Researcher: The target is NAD(P)(+)--arginine ADP-ribosyltransferase from Rotaria sp. Silwood1, or possibly one domain of it.

Target sequence: MLRFTNVDHEPTRLPPVYGYRTHPLLPLRQALDPILSQIEQLDEFIKIAKTECHFPSEHGLSHEESASIYLYTMDWGEKSLYRVLNAVLREKDRSVLVPWHGYLKLFDTALKKLPSLQINLWRGINSDISKNYKENDVLTWWCFSSCSSAVKVVKQFLGSVSTVFMIEAKNGKAISAYSNLPEENEVILPLGTRLCVVCDALDHASLNIVHLRELTDENDQELTSSFANMGVITPAKPSVGK

Starting minibinder: MTVKELFRKIFEALENGDEEEADKLFVDEIFEILEDGDADIKQLKVLVAFYKSYEDGPDVEELEKILNA

A model of the two together, with the target as the first chain:
């Protein structure tokens, strides 16, 4: 199972993930020390990542930061770091993330040093969840979202009924230069990426396409207007009449 | 034909392995949809981006410029 399809079945409102932001920046092995017992042979995979990662970095990543990306992209089966981490990120009880704060800090710091890409990205899910996405809906993804610029890369891992997201990204982080699998051309959307549904989905019995657009600080006025139109914030005023 | 109807026909042709039929549908119908004036432009952009990315289909560069203007 690739990272491109390892996401929640349904859009849920997961609580934010902020607690790692104040964690000290540690070397990779120390950052992962609290979870070593959860992943068999993790210390050996850390050694491989530190040996094989791309360093020196053209983007100013430290050796440990580069290794943190390399390790994220390694696959050694069901207990691969990215599989375990993304499963924990889907838990509503955010206290289960506390042992991961050191790694999240290191990995997020590494991603922030990479250039932000403005491109169309594709991501897929092996179920029909398109009905959960209505035009002008706003959502935030609290998992690391692995995307591809080529829909055929995503499609090859989709089943008989699937949803594909076309995402107009503004802060995509291309990680192929630091990846164990550079040919995947992986682009990650960071934790807390805000998105808006642009239009009604294109649909077929076996494939549905949902169009999302990344929201940034420049787009906050559009978001505020959308909330006002829904009447969520102002109980002192009647609903919008006309 | 609506954009959704065109998408369904194109995707059905692609599922059947009929790339030639998919290309024909795309080429024959896309500009007629644009000329109708009733087209859902947001959905048309999605269809064009999907087709371009899915099959390395016809060169759609000029069409994309029109849609993004």
């Amino acid at each position: 199972m690739l990272r491109f399809t390892n996401v929640d079945h349904e859009p849920t409102r997961l609580p934010p993930v902020y607690g790692y932001r104040t964690h000290p920046l540690l070397p990779l092995r120390q950052a992962l020390d609290p979870i070593l017992s959860q992943i068999e042979q993790l210390d050996e995979f850390i050694k491989i990542a530190k040996t094989e990662c791309h360093f020196p970095s053209e983007h100013g990543l430290s050796h440990e930061e580069s290794a943190s990306i390399y390790l994220y992209t390694m696959d050694w089966g069901e207990k691969s770091l990215y599989r375990v981490l993304n499963a924990v990120l889907r838990e509503k009880d955010r206290s289960v993330l506390v042992p991961w704060h050191g790694y999240l800090k290191l990995f997020d710091t590494a991603l922030k040093k990479l250039p932000s890409l403005q491109i169309n990205l594709w991501r897929g899910i092996n179920s029909d969840i398109s009905k959960n996405y209505k035009e002008n809906d706003v959502l935030t993804w609290w998992c690391f979202s692995s995307c591809s610029s080529a829909v055929k890369v995503v499609k090859q891992f989709l089943g008989s009924v699937s949803t594909v997201f076309m995402i107009e990204a503004k802060n995509g982080k291309a990680i192929s230069a630091y990846s164990n699998l550079p040919e995947e051309n992986e682009v990650i959307l960071p934790l807390g990426t805000r998105l808006c549904v642009v239009c009604d989905a294109l649909d077929h019995a076996s494939l549905n396409i949902v169009h999302l657009r990344e929201l940034t600080d420049e787009n906050d006025q559009e978001l505020t207007s959308s909330f006002a139109n829904m009447g969520v914030i102002t109980p002192a005023k009647p609903s919008v009449g006309k | 034909m609506t954009v959704k109807e065109l998408f369904r026909k194109i995707f059905e042709a692609l599922e059947n392995g009929d790339e030639e039929e998919a290309d024909k549908l795309f080429v024959d119908e896309i500009f007629e949809i644009l000329e109708d004036g009733d087209a859902d432009i947001k959905q048309l952009k999605v269809l064009v981006a999907f087709y371009k990315s899915y099959e390395d289909g016809p060169d759609v560069e000029e069409l994309e410029k029109i849609l993004n203007a």

Modeller: Every structure and binding outcome here is computed rather than measured.

Researcher: Do the binder substitutions F7Y, R8E, Q43K and S53H together impair binding?

Modeller: Yes, predicted binding is impaired. In the starting design, F7 rests against the target's L202, D203 and I209, and R8 forms a salt bridge with target D203. Q43 and S53 hydrogen-bond to the target backbone at D200 and V151, respectively. This candidate sits differently, and none of the new residues holds a stable contact. No single substitution can be blamed, and the start remains the working design.

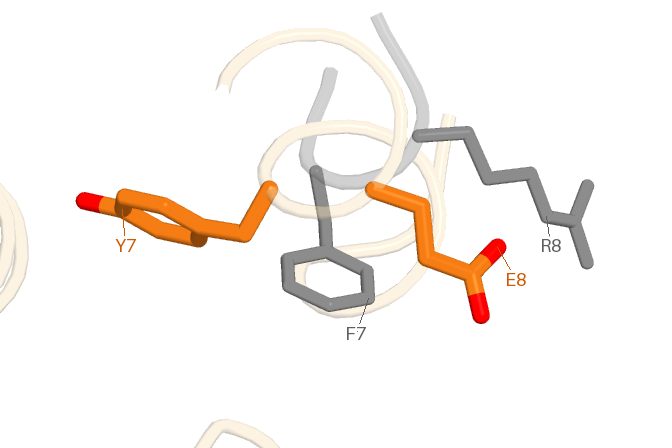
F7Y and R8E, with the old binder overlaid on the new pose, old side chains gray and new ones orange; target residues, blue in close-ups, are too distant to appear. In every panel, a dashed line is a polar contact in that particular model; the discussion ignores those that don't recur across predictions.

Researcher: Does L47F bind better or worse than the working design?

Modeller: Far worse, by prediction. L47, in the binder's third helix, only grazes target L202, and the candidate cannot be placed reliably. A bulky ring might disturb the binder's own packing, but the contacts don't settle it.

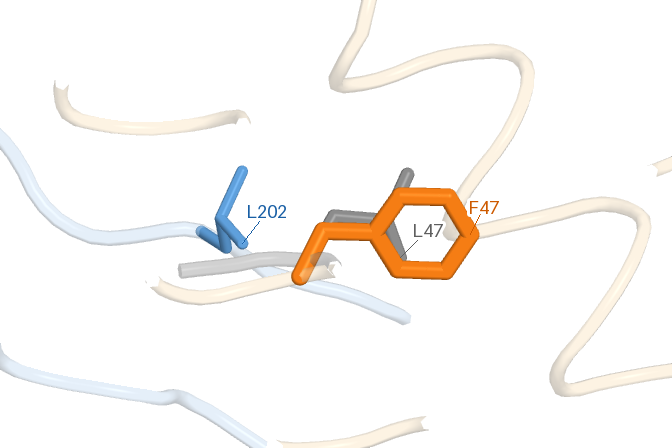
L47F beside target L202.

Researcher: Does K42V make the binder stickier?

Modeller: No, it is predicted to be less sticky. K42 forms a salt bridge with target E135 and lies against V198 and C199. Valine keeps only the C199 contact, so its shorter reach across this patch may be the cost.

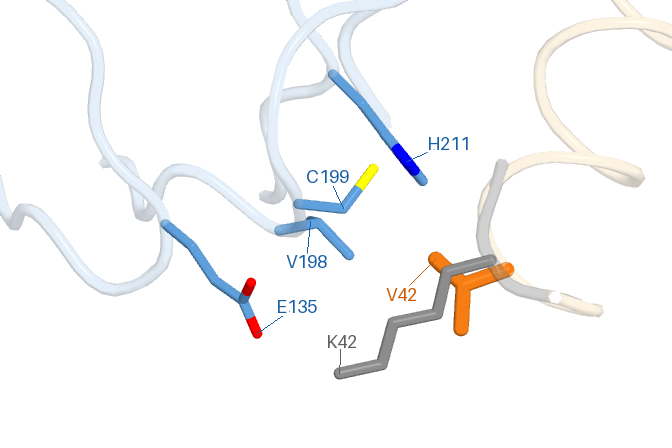
K42V with target E135, V198, C199 and H211.

Researcher: Do F7L, R8E, F11Q and A49S reduce binding?

Modeller: Yes, predicted binding falls sharply. The first helix loses two rings, including F11 against target H204 and L207, and the charge facing target D203 is reversed. A49, against target W122 and M166, turns polar. Any of these could matter, and there is no dependable pose to inspect.

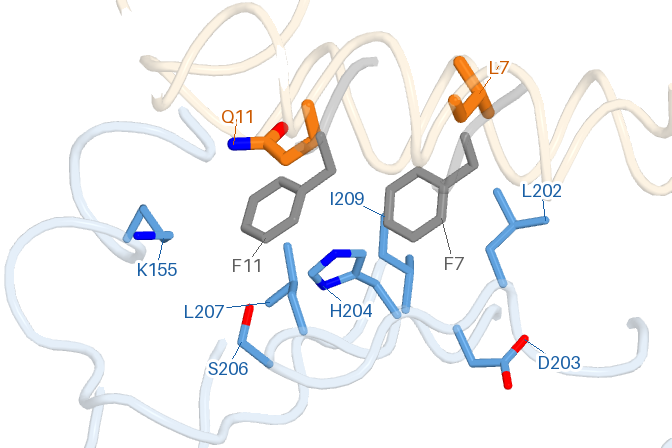
F7L and F11Q overlaid on the earlier pose, near target L202, D203, H204, L207 and I209.

Researcher: Does D56W bind less well than the working design?

Modeller: Yes, less well in the prediction. D56 sits in a binder loop and just brushes target K152. The tryptophan candidate has no trustworthy placement, and so faint a starting contact doesn't explain the drop.

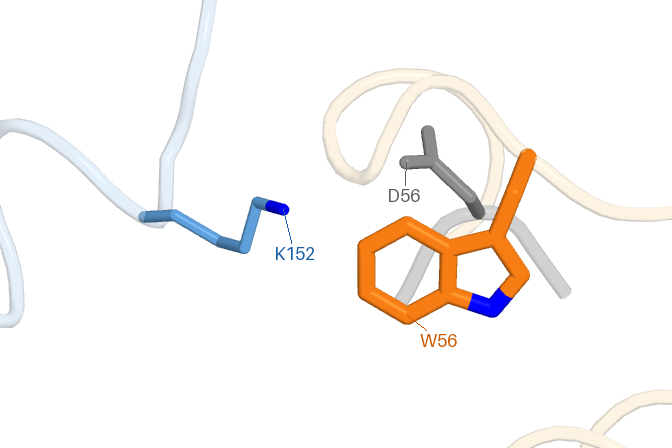
D56W beside target K152.

Researcher: What would you expect from K4R, F7I, R8Q and Q43M?

Modeller: Probably weaker binding. K4 hardly meets the target, but the other substitutions remove the ring at 7, the charge pairing with target D203 and the amide near target D200. The pose is uncertain, so their effects can't be separated.

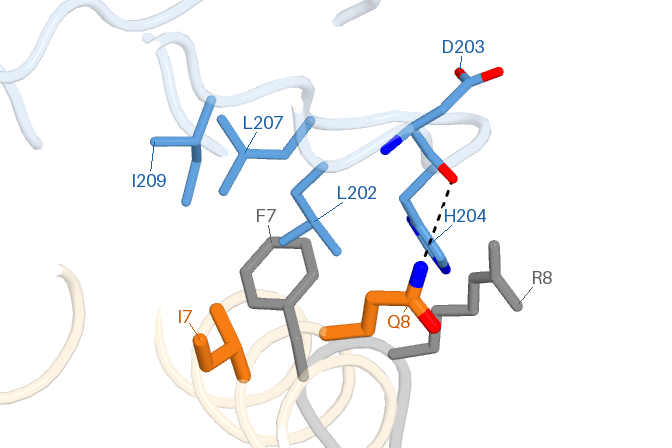
R8Q and F7I with target L202, D203, H204, L207 and I209.

Researcher: Does F7Y alone impair binding?

Modeller: No, it improves predicted binding. Tyrosine keeps phenylalanine's contacts with target L202, D203 and I209, adds H204, and hydrogen-bonds to the backbone of L207. Its hydroxyl plausibly anchors a ring that already fits, though binder S53 loses its hydrogen bond to target V151. F7Y enters the working design.

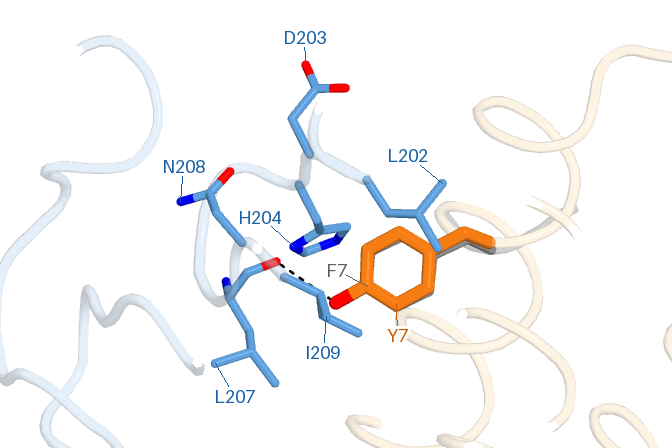
F7Y with target L202, D203, H204, L207 and I209.

Researcher: Is a candidate with E12Y, V46I, F50H and S53Q better or worse?

Modeller: Much worse, as modelled. Y12 meets target H204, I46 adds target C199, and Q53 hydrogen-bonds to the target backbone at S149 and V151. But F50 lies against target W122, L207 and I209, whereas H50 touches only W122 and V151. Binder Y7 also loses its hydrogen bond and its I209 contact. A polar ring may suit this hydrophobic patch poorly, though F50H isn't isolated.

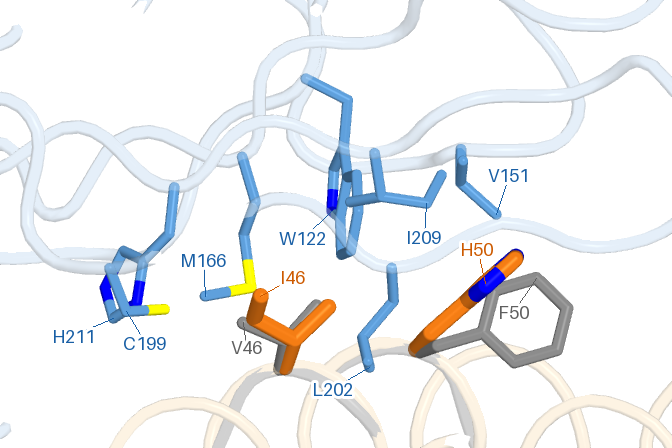
V46I and F50H, with the old binder overlaid on the new pose, near target W122, V151, L202, I209 and H211.

Researcher: Do F11M, L47H, A49S and F50I make it stickier?

Modeller: No, far less sticky by prediction, with no reliable pose. Both phenylalanines that touch target L207 go, and two nonpolar positions become polar. Lost hydrophobic packing is a reasonable guess, without singling out any substitution.

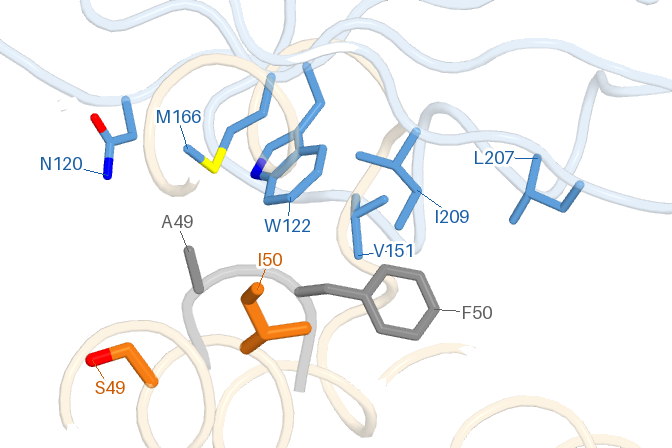
F50I and A49S overlaid on the earlier pose, near target W122, M166, L207 and I209.

Researcher: Do F11Y, Q43Y, L47V and E55W reduce binding?

Modeller: No, predicted binding holds about level. Y11 keeps target H204 and L207 and adds K155. Y43 still rests on target C199 and L202 but loses the hydrogen bond to D200. V47 remains marginal, and position 55 has no stable target contact before or after. Gains and losses may cancel, and nothing is carried forward.

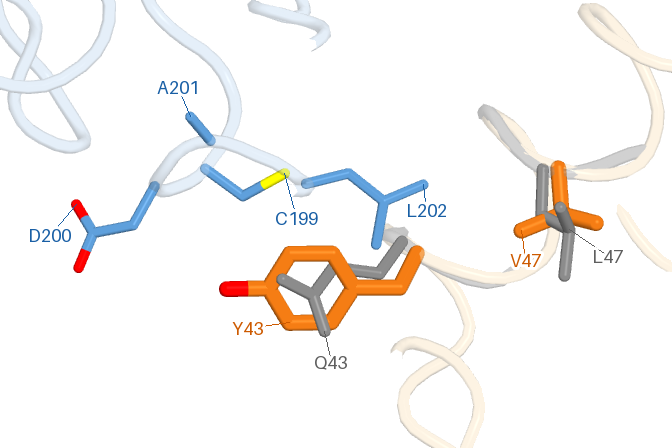
Q43Y and L47V with target C199, D200, A201 and L202.

Researcher: Does F50L bind less well?

Modeller: Yes, far less well in the prediction, and its placement is uncertain. Leucine is still hydrophobic, so I infer that spanning target W122, L207 and I209 takes phenylalanine's broad, nonpolar ring.

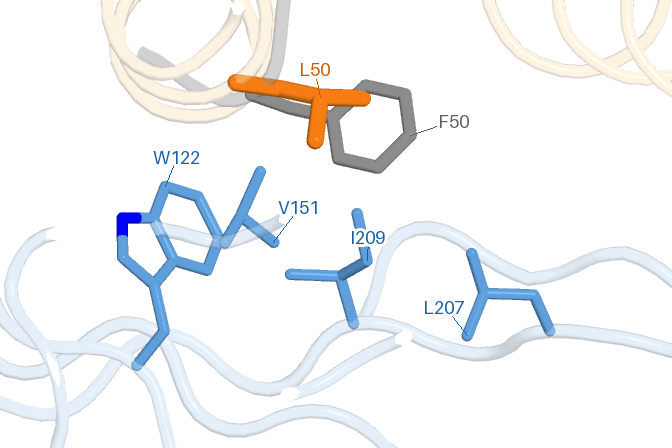
F50L with target W122, V151, L207 and I209.

Researcher: What should F11Q alone do to binding strength?

Modeller: Probably weaken it greatly, and no convincing pose emerges. A flexible, polar amide seems a poor replacement for the ring against target H204 and L207. That fits the level result with tyrosine, which keeps the ring.

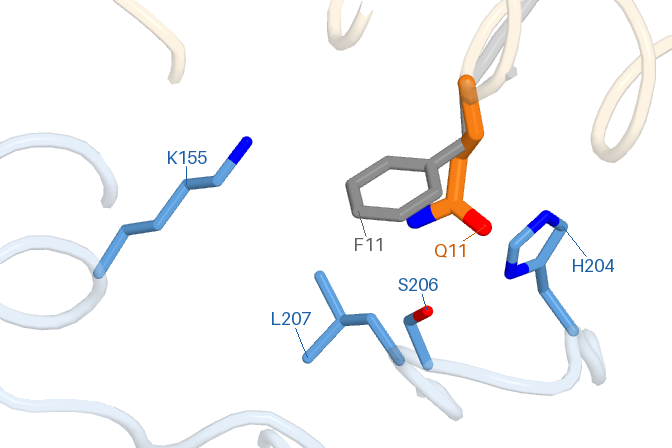
F11Q overlaid on the earlier pose, near target K155, H204, S206 and L207.

Researcher: Does Y7H impair binding?

Modeller: Yes, severely, according to the prediction, and the candidate has no settled position. Histidine is aromatic but smaller and more polar. It probably cannot cover target L202 and I209 or reach the L207 backbone as tyrosine does.

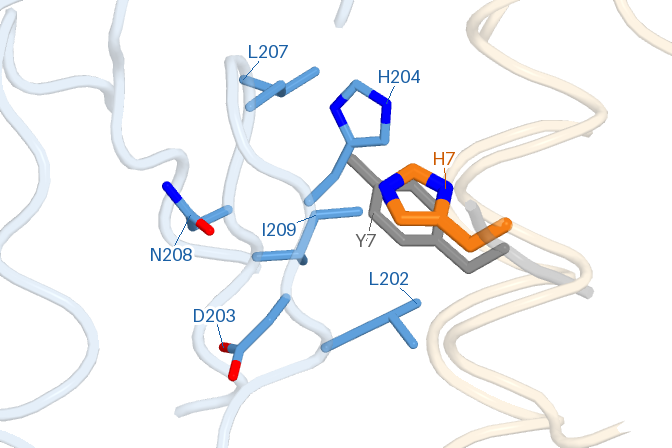
Y7H with target L202, D203, H204, L207 and I209.

Researcher: Does S53Q alone bind better or worse?

Modeller: Better; predicted binding improves. In the working design, S53 touches only target V151. The longer glutamine also reaches W122 and restores a hydrogen bond to the V151 backbone, which may explain the gain. Binder E15 and Y54 gain polar contacts with target K155, while E15 leaves target S206 and binder A49 leaves W122. S53Q is kept, and its earlier companions look responsible for that candidate's drop.

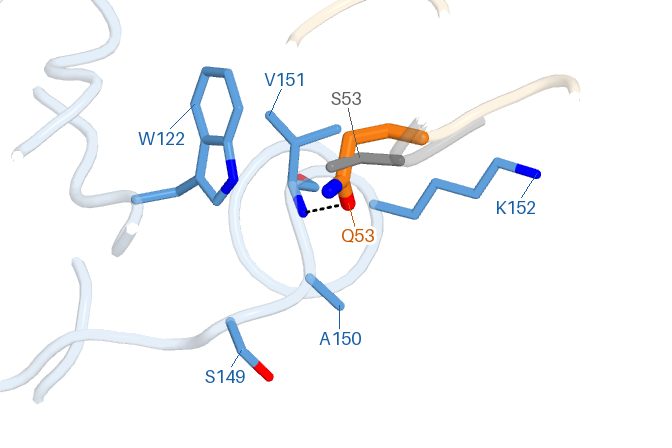
S53Q with target W122, S149, A150, V151 and K152.

Researcher: Do Y7K, F11M, K42A and L47M make it stickier?

Modeller: No, much less sticky by prediction. The first helix gives up both rings along the target's L202 to I209 stretch, and position 42 loses the charge that pairs with target E135. The rings are plausible causes, but the pose is too doubtful to tell.

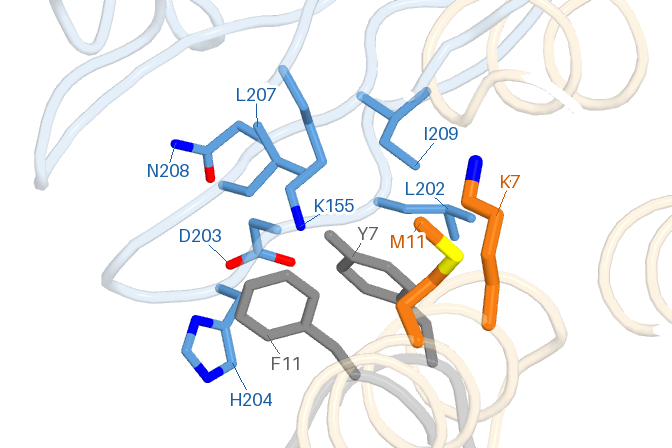
Y7K and F11M overlaid on the earlier pose, near target L202, D203, H204, L207 and I209.

Researcher: Do K4Q, E12D, K42D and V46L reduce binding?

Modeller: No, they increase predicted binding. Where K4 only skims the target, Q4 hydrogen-bonds to the backbone of A201 and D203 and lies against L202 and D203. D12 keeps the hydrogen bond to target H204, and L46 keeps valine's contacts with target M166, L202, I209 and H211. D42 loses the E135 salt bridge but, unlike V42, retains both V198 and C199, so that bridge appears dispensable here. Q4 is a plausible contributor, but no substitution is isolated. All four are kept.

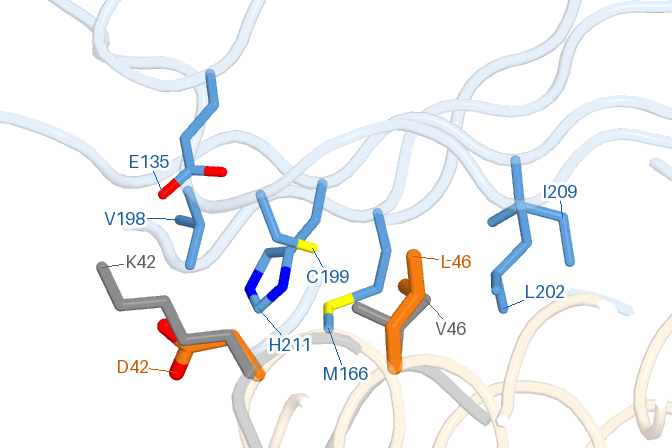
V46L and K42D with target E135, V198, C199, L202, I209 and H211.

Researcher: Which design is best overall?

Modeller: The one carrying K4Q, F7Y, E12D, K42D, V46L and S53Q. It is predicted to bind far better than the start, with a confidently modelled interface.

Final sequence: MTVQELYRKIFDALENGDEEEADKLFVDEIFEILEDGDADIDQLKLLVAFYKQYEDGPDVEELEKILNA

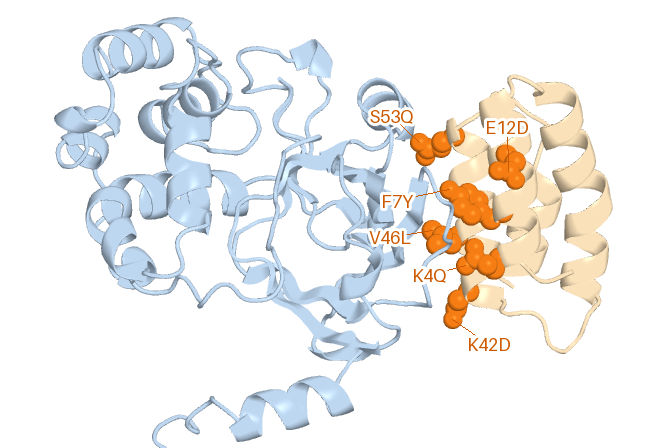
The final complex, with the target pale blue, the binder pale orange and substituted side chains as orange spheres.

Researcher: What does this target want from a binder?

Modeller: The predictions favor large rings from the first and third helices over the target's W122, L202, H204, L207 and I209. That means tyrosine at binder position 7, phenylalanine or perhaps tyrosine at 11, and phenylalanine at 50, with an aliphatic side chain at 46 beside them.

Around that core, they favor hydrogen bonds to exposed target backbone, from binder Y7 to L207 and Q53 to V151. Those from Q4, R8 and Q43 to the target's D200 to D203 loop belong to the best design, but their individual worth is untested. Position 42 seems to need contact with target V198 and C199 more than a positive charge.

The predictions argue against smaller or more polar replacements for the three rings, against valine at 42, and against added aromatic bulk at 47 or 56, where the binder scarcely meets the target.